Side-chain changes in a minibinder against a Planctomycetaceae thioesterase family protein

Target: MGFLHHSNFLSYFEVGRTELFRAQGGNYRRMEELGLFFVVAQFTVRFRKPARYDDLLTLNTSISRITPAKLEHHYELLRGTDLICLADSVLACVDSTGQVQRIPNNLVQMTSDL

Starting binder, 74 residues: QLTVRLEFRDEEPSEAMFELALSIVRELLKSVGFVTVEFEYSKAYERLVRRLMRELKDEYGDRVRFELRPIDEQ

Here is the predicted structure of the unmutated complex.
């Protein structure tokens, strides 16, 4: 979990995507070698409470589902213990032509941390 | 195609919710050329949702399309 400062609401989902990339570690080199990309196919936000642009917010991200070609994440945006919003994303693995492809096994197997 | 689903229910509408929702769609439109925004909302949010649609349409024109899905909570 990380603490986020922001002075406006423009960057919340950019930070969320950055946390997603960080959680995948170094797997982007493997995907690039295979000509594969994740694209966002769907993004859902459920608003709970208001937030001001100068609030100190925490974004929690987790993998909620893995299928052969899709990676799904769940997000919680918090101010302390207050739930500001929930979100869910669906990423599809595609090649350079936009054709759906299988997620490489190495990406999944990189979750064995010490 | 990217579809963004924004759900508004159960809480009171606020200016901060409006600004957050606007920032979400604006941020996504930095990365993609076109977004379909699907609003799912209770009656209390109808004014906020219509305001969001107006602001986004004024700013992005044909780069945004809307789908309205009112929630019948009765």
């Amino acid at each position: 979990m990380g603490f986020l400062h922001h002075s406006n609401f423009l960057s919340y989902f950019e930070v969320g995507r950055t946390e997603l990339f960080r959680a995948q570690g170094g797997n982007y080199r493997r995907m690039e070698e295979l000509g594969l990309f994740f694209v966002v196919a769907q993004f859902t936000v459920r608003f709970r409470k208001p937030a001001r642009y100068d609030d100190l917010l925490t974004l929690n991200t987790s993998i909620s589902r893995i299928t052969p070609a899709k990676l799904e994440h769940h997000y919680e945006l918090l101010r302390g213990t207050d739930l500001i919003c929930l979100a869910d994303s669906v990423l599809a693995c595609v090649d350079s032509t936009g054709q759906v492809q299988r997620i490489p096994n190495n990406l999944v197997q990189m979750t064995s941390d010490l | 195609q990217l579809t963004v689903r924004l759900e508004f229910r159960d809480e009171e509408p606020s200016e901060a919710m409006f600004e957050l929702a606007l920032s979400i769609v604006r941020e996504l439109l930095k990365s993609v050329g076109f977004v379909t925004v699907e609003f799912e909302y209770s009656k209390a949010y109808e004014r906020l949702v219509r305001r969001l649609m107006r602001e986004l349409k004024d700013e992005y024109g044909d780069r945004v399309r809307f789908e309205l899905r009112p929630i019948d909570e009765q």

The binder's first strand pairs with the target strand around Phe43, Val45 and Phe47 through backbone hydrogen bonds. Its first helix lies alongside, touching target Phe9, Leu10, Phe13, Phe47 and Pro50. All structures and outcomes here are computed predictions, not laboratory measurements. Each variant changes the binder and is compared with the reference, the best design so far.

1. E7Y+L20I. Binder Glu7 pairs its backbone with target Val45 and Phe47 and forms a salt bridge with Arg46, while binder Leu20 rests on target Phe9 and Phe47. The interface after these changes is plausibly less stable. No reliable pose emerges, so neither change can be singled out.

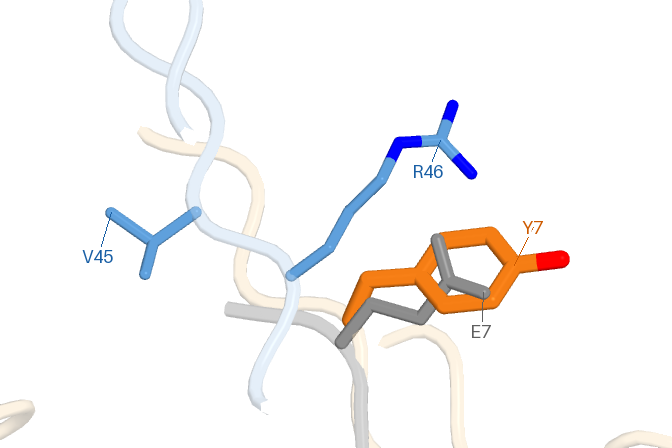
E7Y near target Val45 and Arg46, with the old side chain gray, the new one orange and target residues blue. Each close-up shows one of several predicted models, with close polar atoms joined by dashes; the text goes by what most predictions agree on, which may be fewer bonds.

2. A21G+E27K. Binder Ala21 touches target Phe47, and binder Glu27 lies against target Phe13 and the like-charged Glu14. The pair is expected to weaken the complex, and the binder's placement becomes uncertain. Glycine may loosen the helix, outweighing any benefit from reversing the charge.

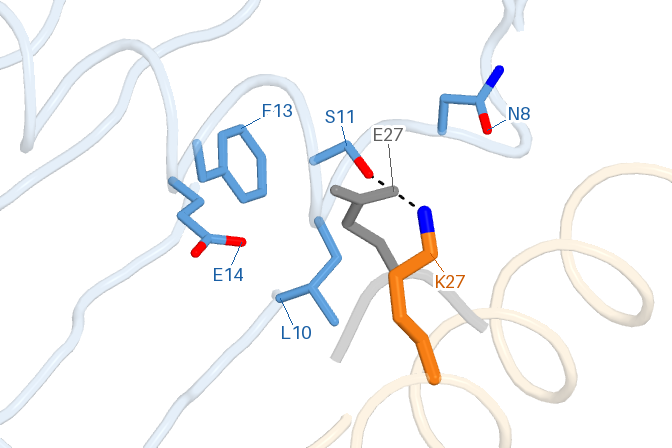
E27K with target Leu10, Phe13 and Glu14.

3. E7K+A21G. These replace the binder's salt-bridge partner for target Arg46 and its methyl group against target Phe47. Introducing them lowers predicted affinity, again without a dependable pose. Lysine could repel Arg46, but A21G is shared with the previous variant and could equally be responsible.

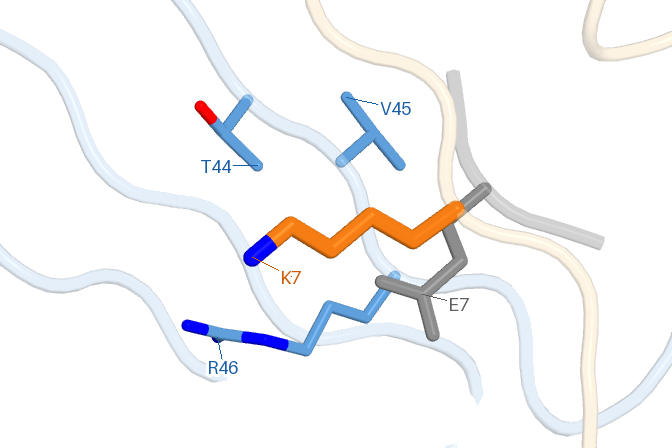
E7K with target Thr44, Val45 and Arg46.

4. E7V. The glutamate that pairs with target Arg46 now changes alone. Predicted binding is on par with the reference, which stays. Val7 loses the salt bridge but keeps the backbone hydrogen bonds and still leans on Arg46. Valine suits a strand, and the pairing appears to matter more than the charge.

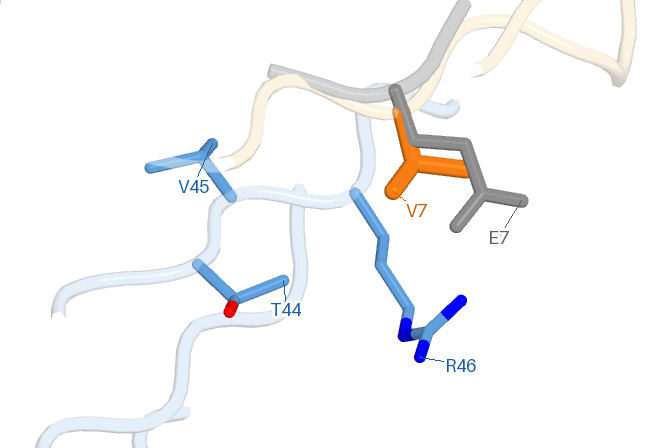
E7V with target Thr44, Val45 and Arg46.

5. L2W+E19V. Binder Leu2 covers target Val40, Ala41 and Gln42; binder Glu19 has no consistent partner. The resulting interface is plausibly far less stable, and the binder has no settled position. Tryptophan may be too bulky at this end of the strand, though valine is also a poor helix former.

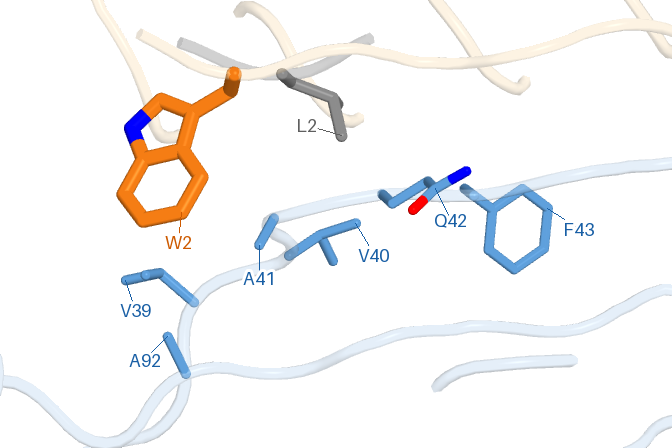
L2W with target Val40, Ala41, Gln42 and Phe43.

6. L6N+E19R. Binder Leu6 sits on target Val45 and Phe47, while binder Glu19 makes no lasting contact. These changes are expected to weaken the complex greatly. With no trustworthy pose, I can only suspect asparagine, which favors strands poorly and would put an amide against hydrophobic side chains.

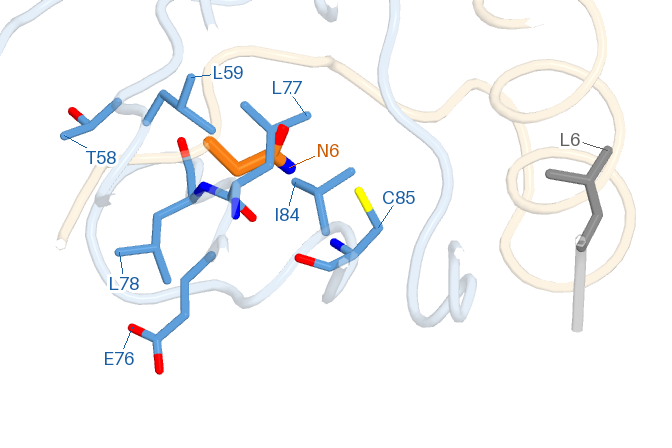
L6N laid onto the earlier design's pose, with target Leu77, Ile84 and Cys85.

7. L6W+I24F. Binder Leu6 and Ile24 both contact target Val45 and Phe47, and Ile24 also reaches target Phe13. Introducing both aromatics decreases predicted affinity and leaves the pose unresolved. Two larger rings may overcrowd the same patch.

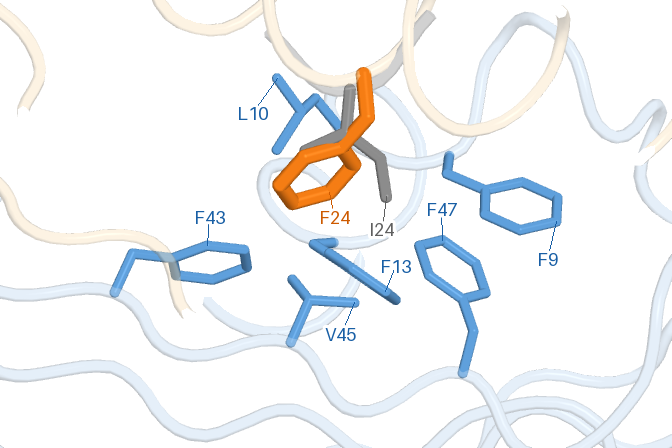
I24F with target Phe13, Val45 and Phe47.

8. D10A+L20M. Binder Asp10, in a loop, grazes target Arg48, and binder Leu20 contacts target Phe9 and Phe47. Predicted binding is stronger, and this variant becomes the reference. Ala10 settles against Arg48, while Met20 keeps both phenylalanines and reaches target Cys85, perhaps because its flexible chain fits further in. Elsewhere, binder Leu28 meets target Leu10, and binder Glu27 leaves target Glu14. The gain cannot be assigned to either change alone.

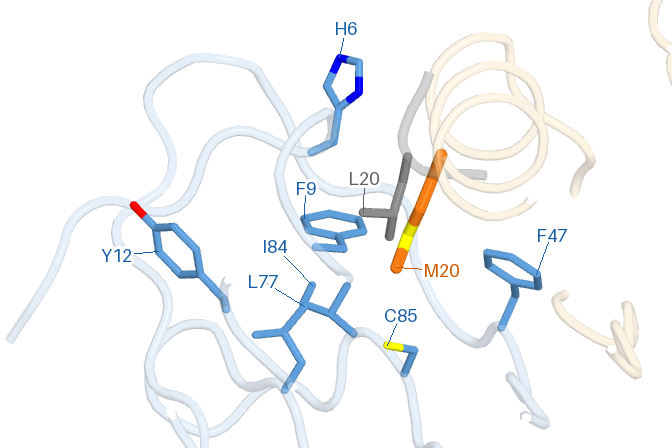
L20M with target Phe9, Phe47, Ile84 and Cys85.

9. V4T+E27D. In the new reference, binder Val4 touches target Phe43 and binder Glu27 touches target Leu10. The interface after these changes is plausibly much less stable, with no credible pose. Both look conservative, but threonine brings a hydroxyl to an aromatic contact, and aspartate holds its charge nearer the backbone and suits helices less well.

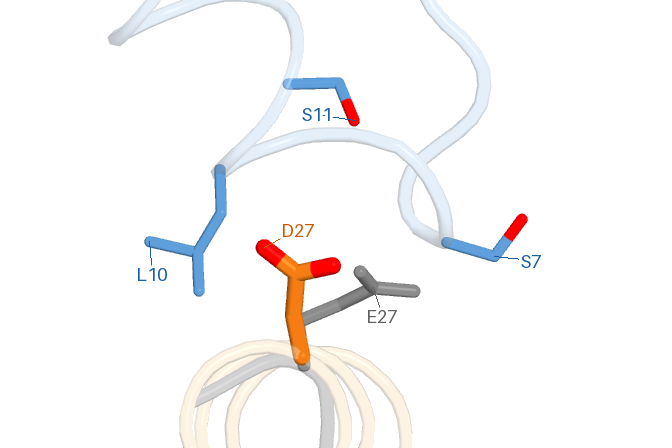
E27D laid onto the earlier design's pose, with target Ser7, Leu10 and Ser11.

10. L28F. Binder Leu28, on the helix, contacts target Leu10. The change is expected to strengthen the complex and is carried forward. Phe28 keeps Leu10 and adds target Val40 and Phe43, while binder Ile24 gives up its contact with Phe43. The ring probably fills hydrophobic space between the target's helix and strand that leucine cannot span, and here a single change earns the credit.

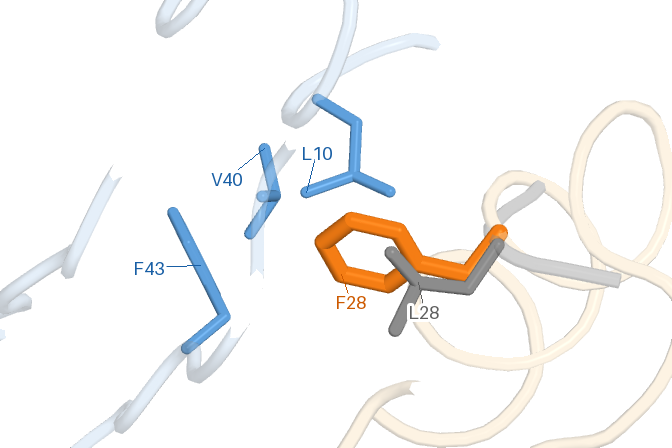
L28F with target Leu10, Val40 and Phe43.

11. A21V+I24D. Binder Ala21 and Ile24 both lie on target Phe47, with Ile24 also on target Val45. Introducing the pair sharply decreases predicted affinity, and no convincing pose remains. Burying a carboxylate on this hydrophobic patch is the likelier cost, although valine may also crowd Phe47.

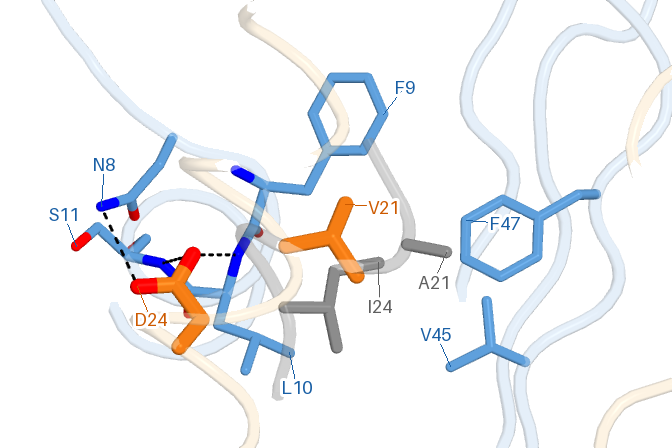
I24D and A21V with target Phe9, Val45 and Phe47.

12. L2V. Binder Leu2 spans target Val40, Ala41 and Gln42. Predicted binding matches that of the reference, so the change is not kept. Val2 retains only Val40, suggesting that leucine's extra reach adds little.

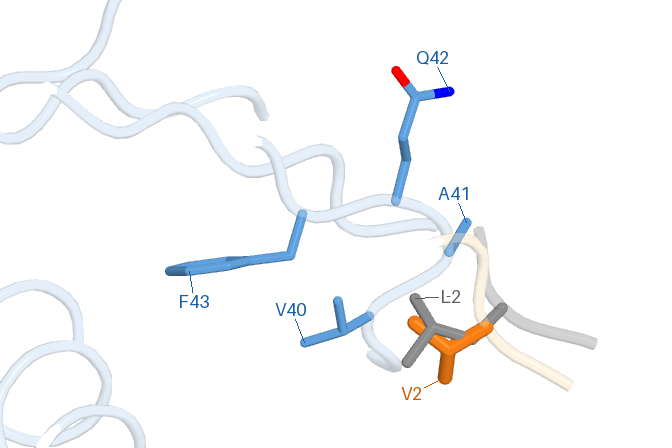
L2V with target Val40, Ala41 and Gln42.

13. K30E. Binder Lys30 is on the helix and has no regular contact with the target. The interface after K30E is plausibly as stable as before, and the reference stands. Glu30 finds no partner either, which probably explains why reversing the charge matters so little.

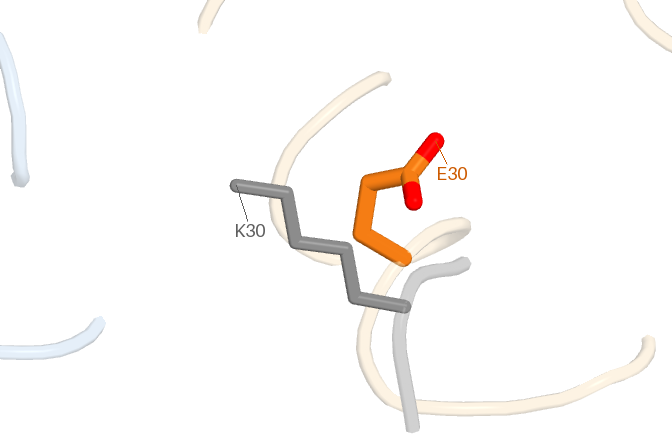
K30E, with no target residue close enough to be drawn.

14. R9L+E27G. Binder Arg9, in the loop, brushes target Phe47 and Arg48, while binder Glu27 rests on target Leu10. Together the changes are expected to strengthen the complex, and both enter the reference. Leu9 has no steady partner, Gly27 only skims Leu10, and a salt bridge from binder Glu7 to target Arg48 disappears. These contacts do not explain the gain. Removing a positive charge near Arg48, or a carboxylate beside Leu10, might help.

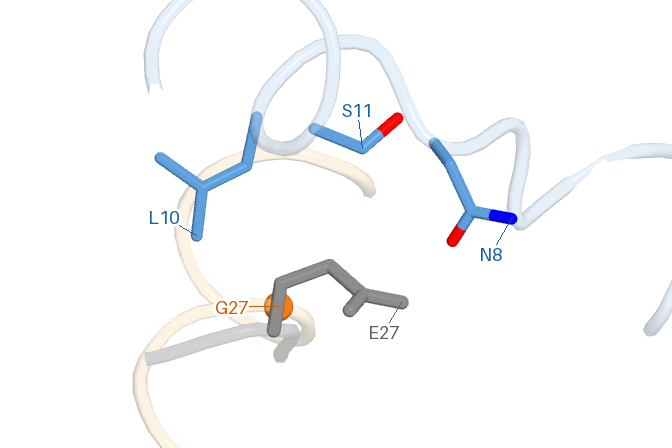
E27G with target Asn8, Leu10 and Ser11.

15. L6T+E11G. Binder Leu6 contacts target Val45 and Phe47, and binder Glu11 lies along target Arg48 and Lys49. Introducing the pair leaves predicted affinity about unchanged, and neither is kept. Thr6, a good strand former, holds both contacts, while Gly11 hardly reaches Arg48. A new hydrogen bond from binder Ser23 to the backbone of target Phe9 may offset the loss.

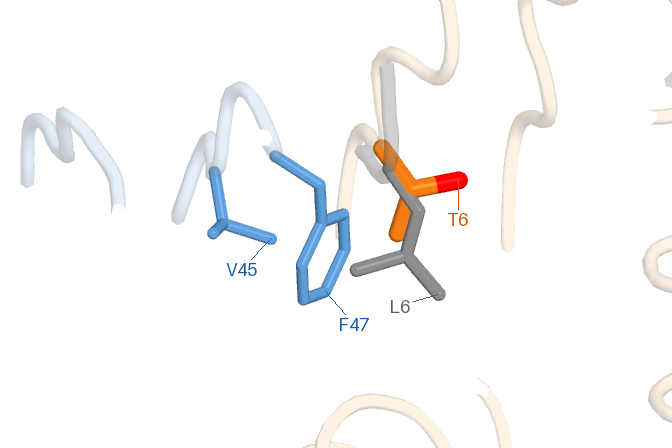
L6T with target Val45 and Phe47.

16. L6I. The leucine over target Val45 and Phe47 is swapped for its isomer. Predicted binding is weaker than that of the reference. Ile6 touches the same residues, but binder Met20 loses target Ile84, binder Arg5 no longer lies against target Gln42, and binder Glu11 leaves target Arg48. Isoleucine's shape may shift its neighbors; branching alone is an inadequate explanation, since threonine is tolerated in variant 15.

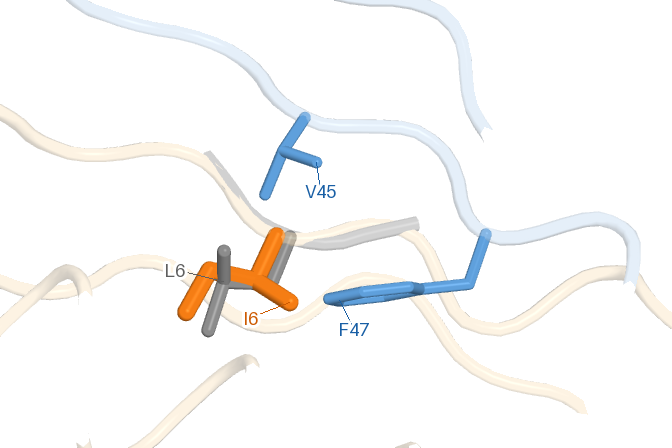
L6I with target Val45 and Phe47.

17. M20G+G27Y. Binder Met20 nestles among target Phe9, Phe47 and Ile84, while binder Gly27 scarcely touches target Leu10. The interface after these changes is plausibly less stable. Tyr27 lies on Leu10 and hydrogen-bonds to target Glu14, but Gly20 keeps only a trace of contact with Phe47, which binder Met17 also loses. Emptying that hydrophobic site probably costs more than tyrosine returns.

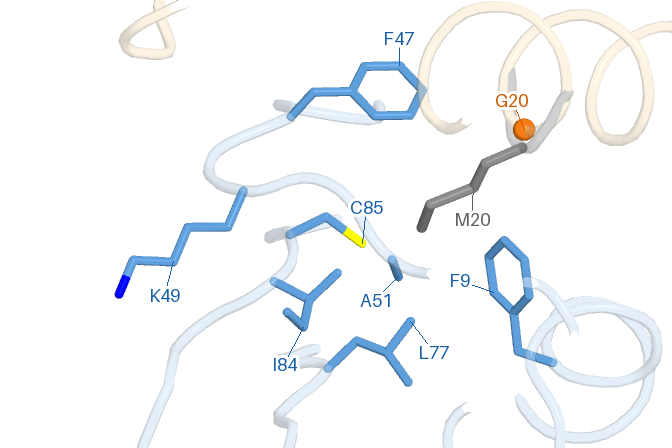
M20G with target Phe9, Phe47 and Ile84.

18. L2V+A10E. Binder Leu2 covers target Val40 through Gln42, and binder Ala10 lightly touches target Phe47 and Arg48. The pair is expected to leave the complex about as strong, so the reference stays. Val2 again keeps only Val40. Glu10 leans on Arg48 without forming a salt bridge, so a nearby opposite charge seems to offer little here.

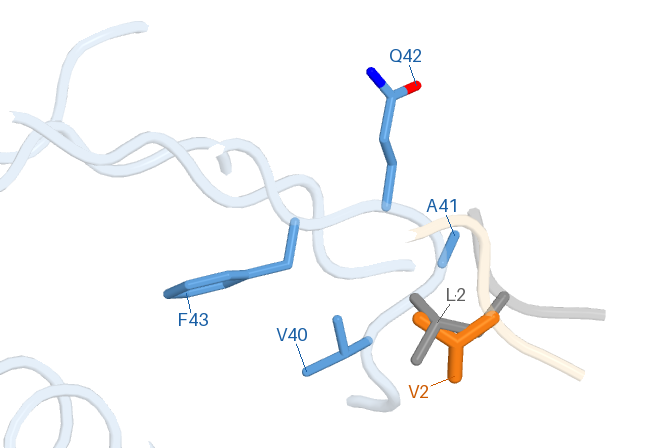
L2V with target Val40, Ala41 and Gln42.

19. E19K+R26L. Binder Glu19 has no persistent partner, and binder Arg26 just grazes target His6. Introducing these changes leaves predicted affinity essentially unchanged, and they are not kept. Neither new side chain engages the target steadily, consistent with both positions being peripheral.

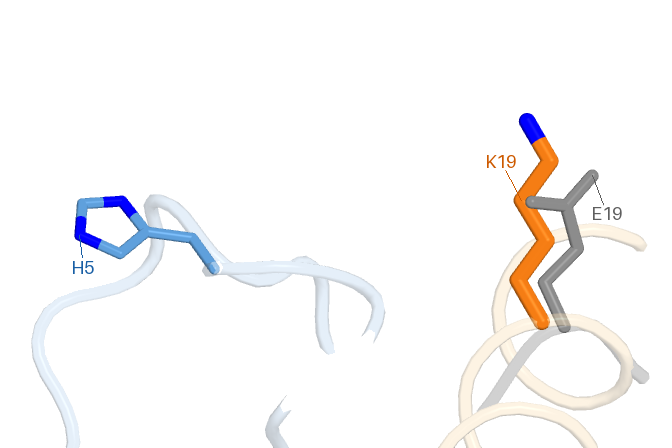
E19K with target His5.

The best design is variant 14, which carries R9L+D10A+L20M+E27G+L28F. It has a confidently modelled interface and is predicted to bind far better than the starting design.

Final binder: QLTVRLEFLAEEPSEAMFEMALSIVRGFLKSVGFVTVEFEYSKAYERLVRRLMRELKDEYGDRVRFELRPIDEQ

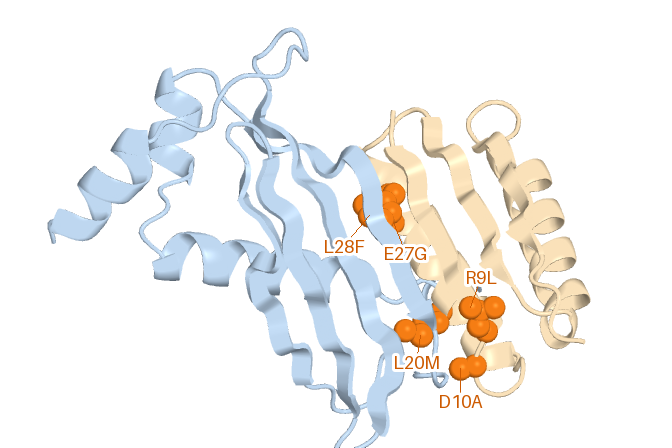
The final complex, with the target pale blue, the binder pale orange and side chains that differ from the start as orange spheres.

The predictions favor a paired strand backed by well-fitted hydrophobic side chains. Binder Thr3, Arg5 and Glu7 supply backbone hydrogen bonds to target Ala41, Phe43, Val45 and Phe47, and the salt bridge from Glu7 to target Arg46 appears dispensable. Target Phe47 is the hub, surrounded by binder Leu6, Phe8, Met17, Met20 and Ala21, with binder Ile24 on neighboring target Val45. The clearest preference is for phenylalanine at binder position 28, bridging target Leu10, Val40 and Phe43. The models also favor a flexible hydrophobe at binder position 20, leucine over isoleucine at 6, and leucine or valine at 2. Glycine suffices at 27, and charge at 19, 26 and 30 seems to matter little.

Within the binder, the predictions argue against aspartate at 24, asparagine at 6, glycine at 20 or 21, tryptophan at 2, large aromatics at 6 and 24 together, and threonine at 4 combined with aspartate at 27. These warnings come from paired changes, so each residue's individual share remains an inference.